The site on FliS, a flagellar protein from Actinomycetes, posed a problem of mixed chemistry. Its helices placed leucine, valine and methionine beside histidine, arginine and glutamate, so a nanobody had to cover greasy surface while still satisfying polar groups. Every gain, loss and tie described here was estimated by computation, as were the structures, and none was measured.

Target sequence: MSADPRARYLHQRVMTATPGQRVVMLYDRLALDLTRADDALADTVSDVYSAGQHVDHAMQIVAELAGSLRHERGGPADNLASIYYYLLGELTAVRGGATARLAGARDIVGTLRDAWSTAVTSTMAPAAAGAWVG

Starting nanobody: QVQLVESGGGSVQPGESLRLSCQASGRSSFFLNMAWYRQAPGKQRELVARINLLGATEYGDSAWGRFTISRDNTRNTVYLQMTSLNVEDTAVYYCNGISLESILTGPSDGYWGRGTQVTVSS

Predicted complex (target, then binder):
């Protein structure tokens, strides 16, 4: 049970969101995880444990996005799946200590997030929307 | 409060079929992926089948070719159709689901049902 106003608000957002808005929510949280990981690593006393937890959660979100792709030979889902698998590889490397790769992963996530956010607020759907919503 | 509730378990003879159901009780929740796992006595829990929101499926080795997972998003229910059952399928079958709401708040193992027993014996 949630008496917490923040939890109640989140529930309401989730249950009233369109499919596209739900994808944006996933990207927003993914981007936040990577920002938090970067902040933890940049702290005066680098917090590798906290950064690792944020990266692990980011990887969980990428896996959920990849698992939600519509299977279609040669369609937009193939390109997007390749991006997600690339992201998982980069985040795994960050988890293993290659922290310089975090910046590139953040750039990719930001680009995808912006594309999805734009599609949700416009009258035209991008190719990525067809790959996910289907 | 969301609770996953499995049903449809029971005792059957080898070669027979069963259909398991898992339904979310309580307030509505938006599930991304839902899955069936099983645990036989003395064994580790293993994936049987998984299905995402769009209907894409993944099967564990023990289920391939004999079991079918499906979901009905309007009833917030996932099913496992099991055919050609044999003694080795005897286990407690568990439903698992990861909700959008839970994953947005942090790392999530999702929700687990309490399980339903399937027994195959002659």

Numbering ran sequentially along each chain, without an antibody scheme. At the start, the binder's CDR1 reached target H11, R22 and E64, and CDR2 lay along target G67 to R70. CDR3 placed leucines against target L10, V14, M25 and L26, and its backbone hydrogen-bonded to target R29, H57 and Q60. Each mutant was compared with the parent, the best design up to that point. All changes were in the binder.

The first mutant, N52Q with L54Y and P107G, came out ahead in the prediction. In CDR2, Q52 still lay against target G67 but lost the asparagine's backbone hydrogen bond, and Y54 only grazed target P19, S68 and W132, where leucine had covered S68 to R70. In CDR3, G107 replaced proline's packing against target H57 with a backbone hydrogen bond, while binder G106 lost its own. These contacts did not explain the gain. All three changes were carried forward.

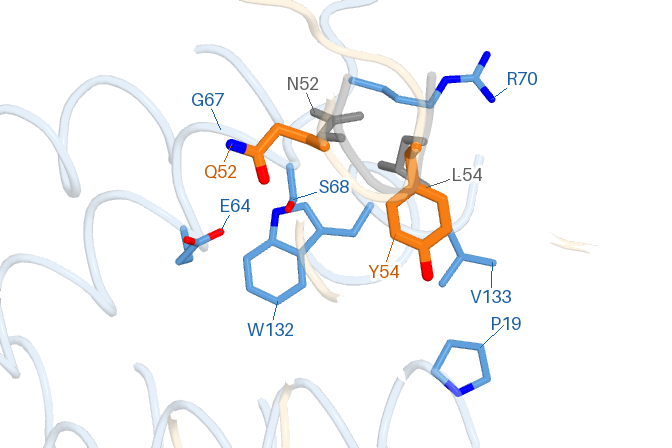
L54Y and N52Q near target P19, G67, S68 and W132, with old side chains gray, new ones orange and target residues blue. In every panel, a dashed line is a polar contact in that particular model; the text counts only contacts that most of the models share.

R27H with G107S was predicted to be neutral, and the parent stayed. In CDR1, the shorter histidine gave up arginine's hydrogen bond and packing with target H11. S107 kept the backbone bond to target H57, which needed no particular side chain.

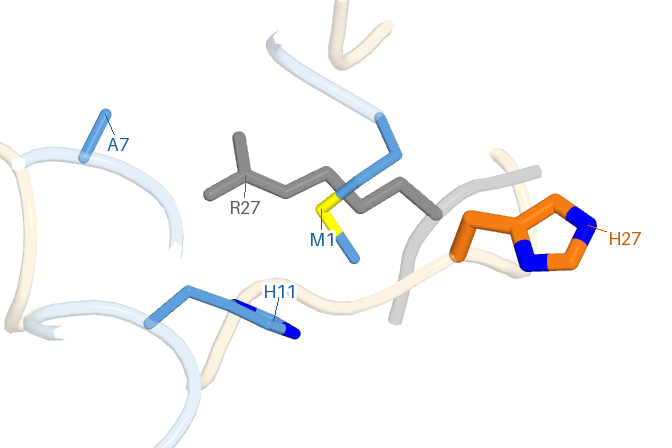
R27H beside target M1, A7 and H11.

Predicted affinity fell with L53P, Y54L and S108G. P53 and L54 both met target V133 in the C-terminal tail, and L54 also reached R70. G108 gained a backbone bond to target Q60, but binder G107 lost its bond to H57. The new CDR2 contacts apparently could not offset costs elsewhere.

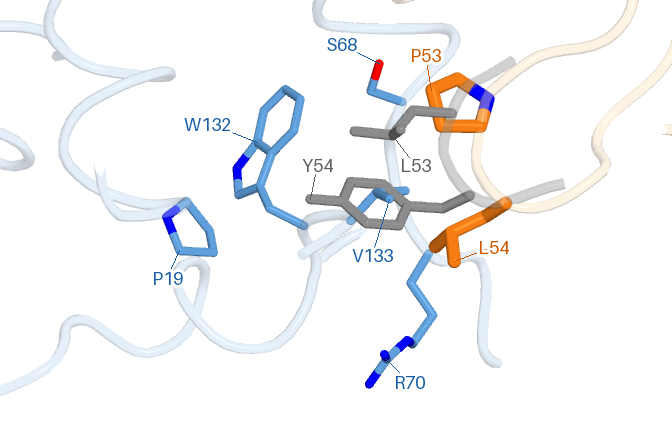
Y54L and L53P among target P19, S68, R70 and V133.

The CDR3 pair E101R and I103F was predicted to be strongly deleterious. No reliable binding geometry emerged. In the parent, E101 had rested against target L10 and hydrogen-bonded to H11, while I103 lay against Q60 and I61. Reversing the charge or adding a bulky ring could each have dislodged the loop.

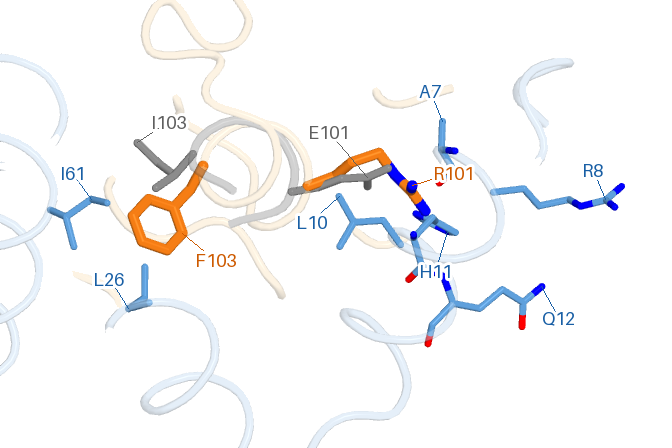
I103F and E101R, overlaid on the parent's pose, near target L10, H11, L26 and I61.

S28G, S29G and L32Y together fell far behind in the prediction. This mutant also could not be placed with confidence. The serines had only brushed target M15, and S28 also H11, whereas L32 had sat against E64. Adjacent glycines may have loosened CDR1, or tyrosine may have been too large for the leucine's space.

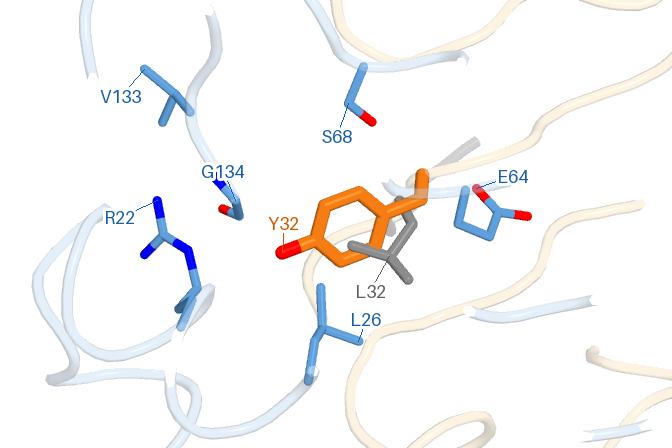
L32Y near target R22, L26 and E64.

Combining S29L, F30Q and I98L was expected to hurt badly. The modelled complex was too uncertain to read. Of the replaced residues, only F30 had made substantial contact, with target R22; S29 had skimmed M15, and I98 had skimmed Q60 and E64. Aromatic rings pack well against arginine, so losing F30 was a plausible but unisolated cause.

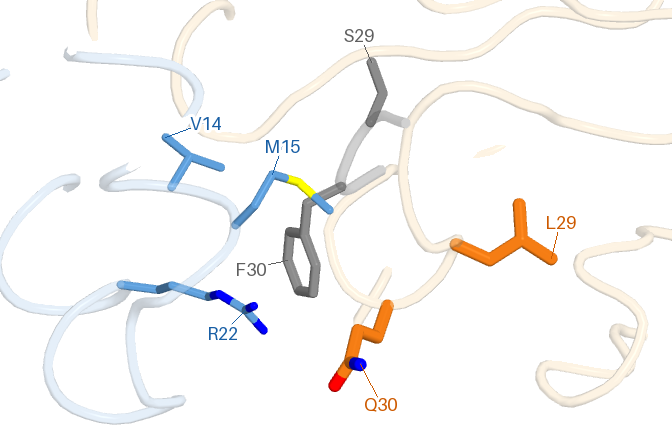
F30Q and S29L, overlaid on the parent's pose, near target V14, M15 and R22.

The mutant with N33H, Y54V and G106H underperformed in silico. H33 preserved the hydrogen bond to target E64, V54 settled against S68, and H106 bonded to R29 and H57, which glycine had only grazed. The richer contacts did not account for the loss, though replacing glycine might have strained CDR3.

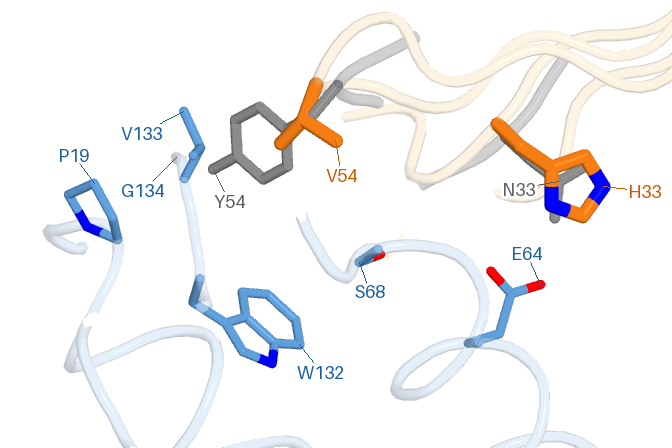
Y54V and N33H near target P19, E64 and S68.

I103V alone was predicted to be beneficial. Valine kept the backbone bond to target H57 and the contact with I61, but no longer pressed against Q60. Removing one carbon may have let the loop sit more comfortably while keeping a branched hydrophobic side chain. V103 entered the parent.

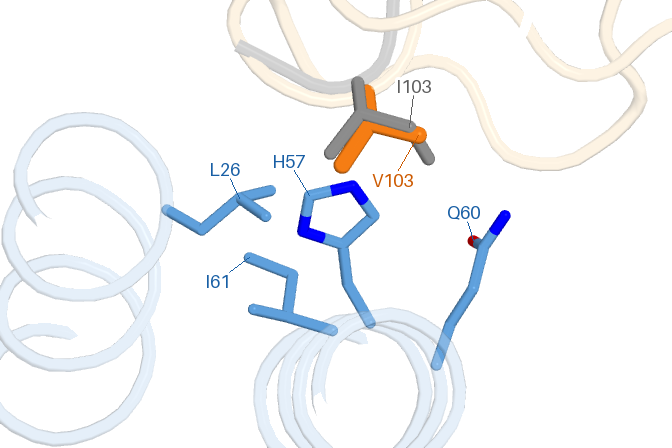
I103V among target L26, H57, Q60 and I61.

With S28I, F30Q and S108Y, predicted affinity dropped. Y108 lay against target Q60 and E64 and hydrogen-bonded to the latter, far more than serine had done. However, I28 found no lasting partner, Q30 lay against target M15 in place of R22, and binder R27 lost its hold on H11. The rearrangement of CDR1 may have outweighed the tyrosine's contacts.

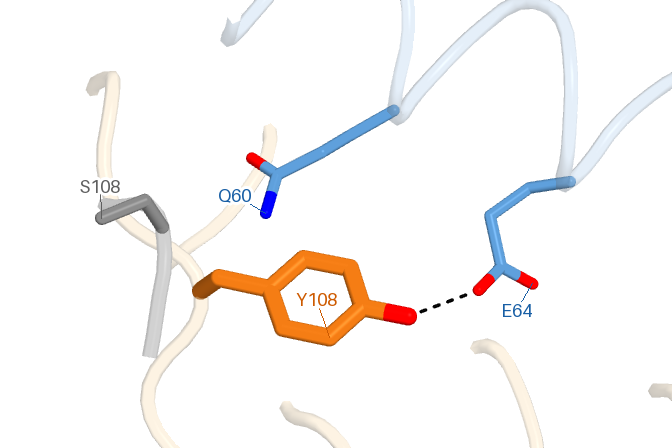
S108Y beside target Q60 and E64.

A56S with G107P outperformed the parent by a wide margin in silico. S56 in CDR2 made only a light new contact with target G67. The restored proline lay against target H57, and the backbone bond to that histidine returned to binder G106, although V103 lost contact with I61. Proline may have fixed CDR3 in a suitable shape, but the pair could not apportion the credit. Both changes were kept.

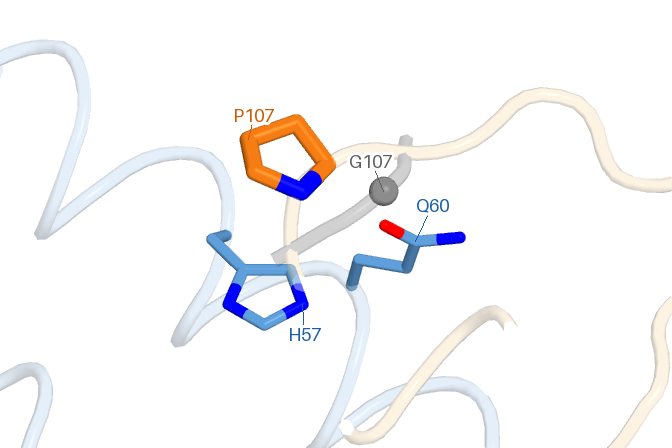
G107P beside target H57 and Q60.

S29G, N33G and L53Y were predicted to be highly deleterious. G29 remained marginal at target M15, and Y53 merely exchanged a faint contact with R22 for one with V133. G33 had no side chain to bond to target E64. Binder R27 also let go of H11, and Y54 of S68, suggesting a disturbance across CDR1 and CDR2.

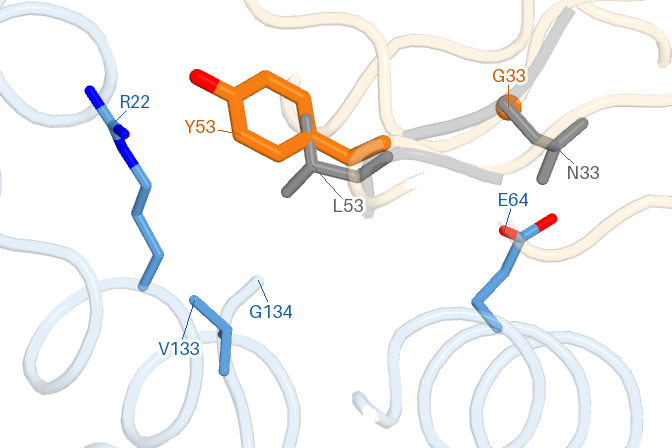
L53Y and N33G near target R22, E64 and V133.

Predicted affinity fell steeply for L32Y with L104F. No dependable pose was found. L104 had nestled against target M25 and L26 while its backbone bonded to R29, and a rigid ring may not have fitted there. Yet L32Y, beside target E64, had also featured in an earlier large loss, so either change could have been responsible.

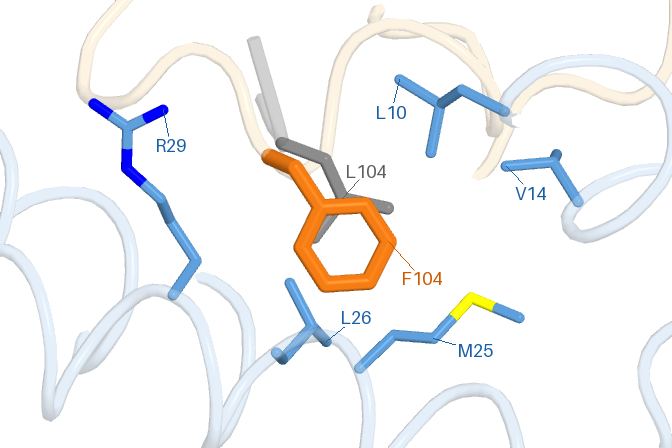
L104F, overlaid on the parent's pose, among target L10, V14, M25, L26 and R29.

Y54E with S108N came out far behind in the prediction. In this parent, Y54 lay against target S68, R70 and G134; glutamate met only V133 and formed no salt bridge with R70. N108 kept the backbone bond to target Q60. That pointed toward position 54, where a small charged group probably replaced a broad ring poorly.

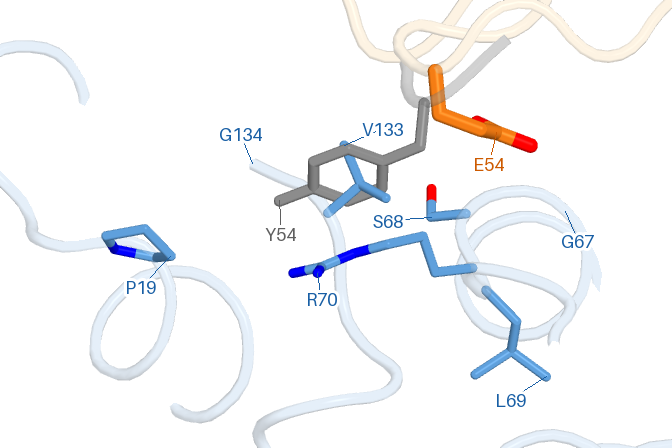
Y54E near target S68, R70, V133 and G134.

S29T left predicted affinity about level, and it was not adopted. Threonine, like serine, only brushed target M15, so the extra methyl group seemed to have little to do at this edge of the site.

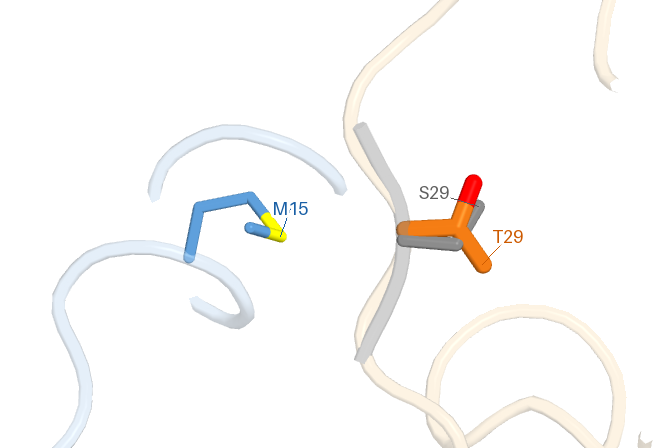
S29T beside target M15.

P107K by itself was expected to hurt. Lysine made no persistent target contact, and both proline's packing and binder G106's backbone bond to target H57 disappeared. Binder V103 regained target I61 and S108 added a hydrogen bond to Q60, without making up the difference. This supported a role for proline in holding the loop against H57.

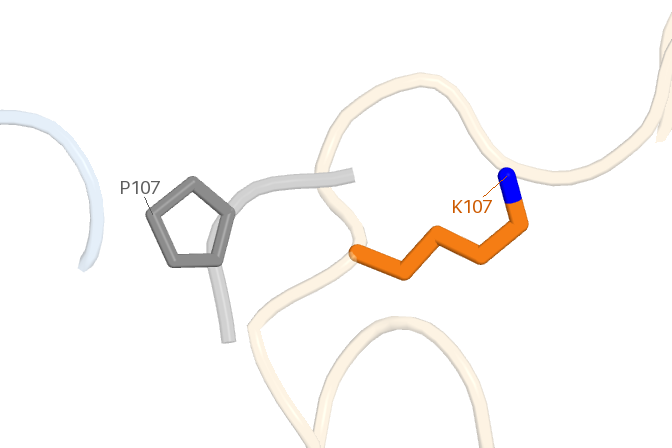
P107K with the parent laid onto the new pose, where no target residue was close enough to draw.

V103F, T105L and S108T underperformed severely in silico. F103 spread across target L26, H57, Q60 and I61, and L105 gained contact with L10 and a backbone bond to R29, while T108 lost the bond to Q60. Broader contact brought no predicted benefit, perhaps because the larger side chains crowded CDR3.

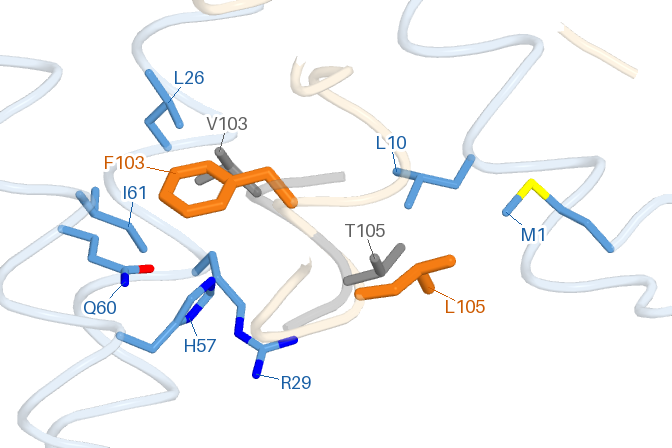
V103F and T105L among target L10, L26, R29, H57, Q60 and I61.

The best design overall was the parent formed by A56S and G107P. It differed from the start by N52Q, L54Y, A56S and I103V, with proline back at 107. It came out far ahead of the start in the prediction, and its interface was modelled with confidence.

Final nanobody: QVQLVESGGGSVQPGESLRLSCQASGRSSFFLNMAWYRQAPGKQRELVARIQLYGSTEYGDSAWGRFTISRDNTRNTVYLQMTSLNVEDTAVYYCNGISLESVLTGPSDGYWGRGTQVTVSS

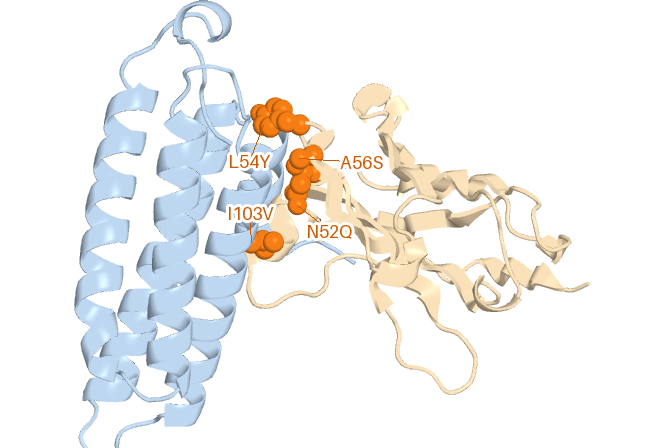
The final complex, with the target pale blue, the binder pale orange and side chains that differ from the start as orange spheres.

The predictions favored a compact CDR3 that combined aliphatic packing with backbone hydrogen bonds. Binder L100, never varied, covered target V14, R22 and L26, L104 covered M25 and L26, and E101 bonded to H11. The backbone at binder 103, 104, 106 and 108 engaged target H57, R29 and Q60. The clearest preferences, from single changes, were valine over isoleucine at 103 and proline over lysine at 107.

Around that core, the favored binder had aromatic F30 against target R22, aliphatic L32 and hydrogen-bonding N33 at E64, and aromatic Y54 along S68 and R70. Binder R27 bonded to target H11, although a mutant with histidine there held level, and position 29 accepted serine or threonine. On the weaker evidence of combined changes, the predictions argued against aromatic rings at 32, 103 and 104, arginine at 101, glutamate at 54, glutamine at 30 and added glycines in CDR1.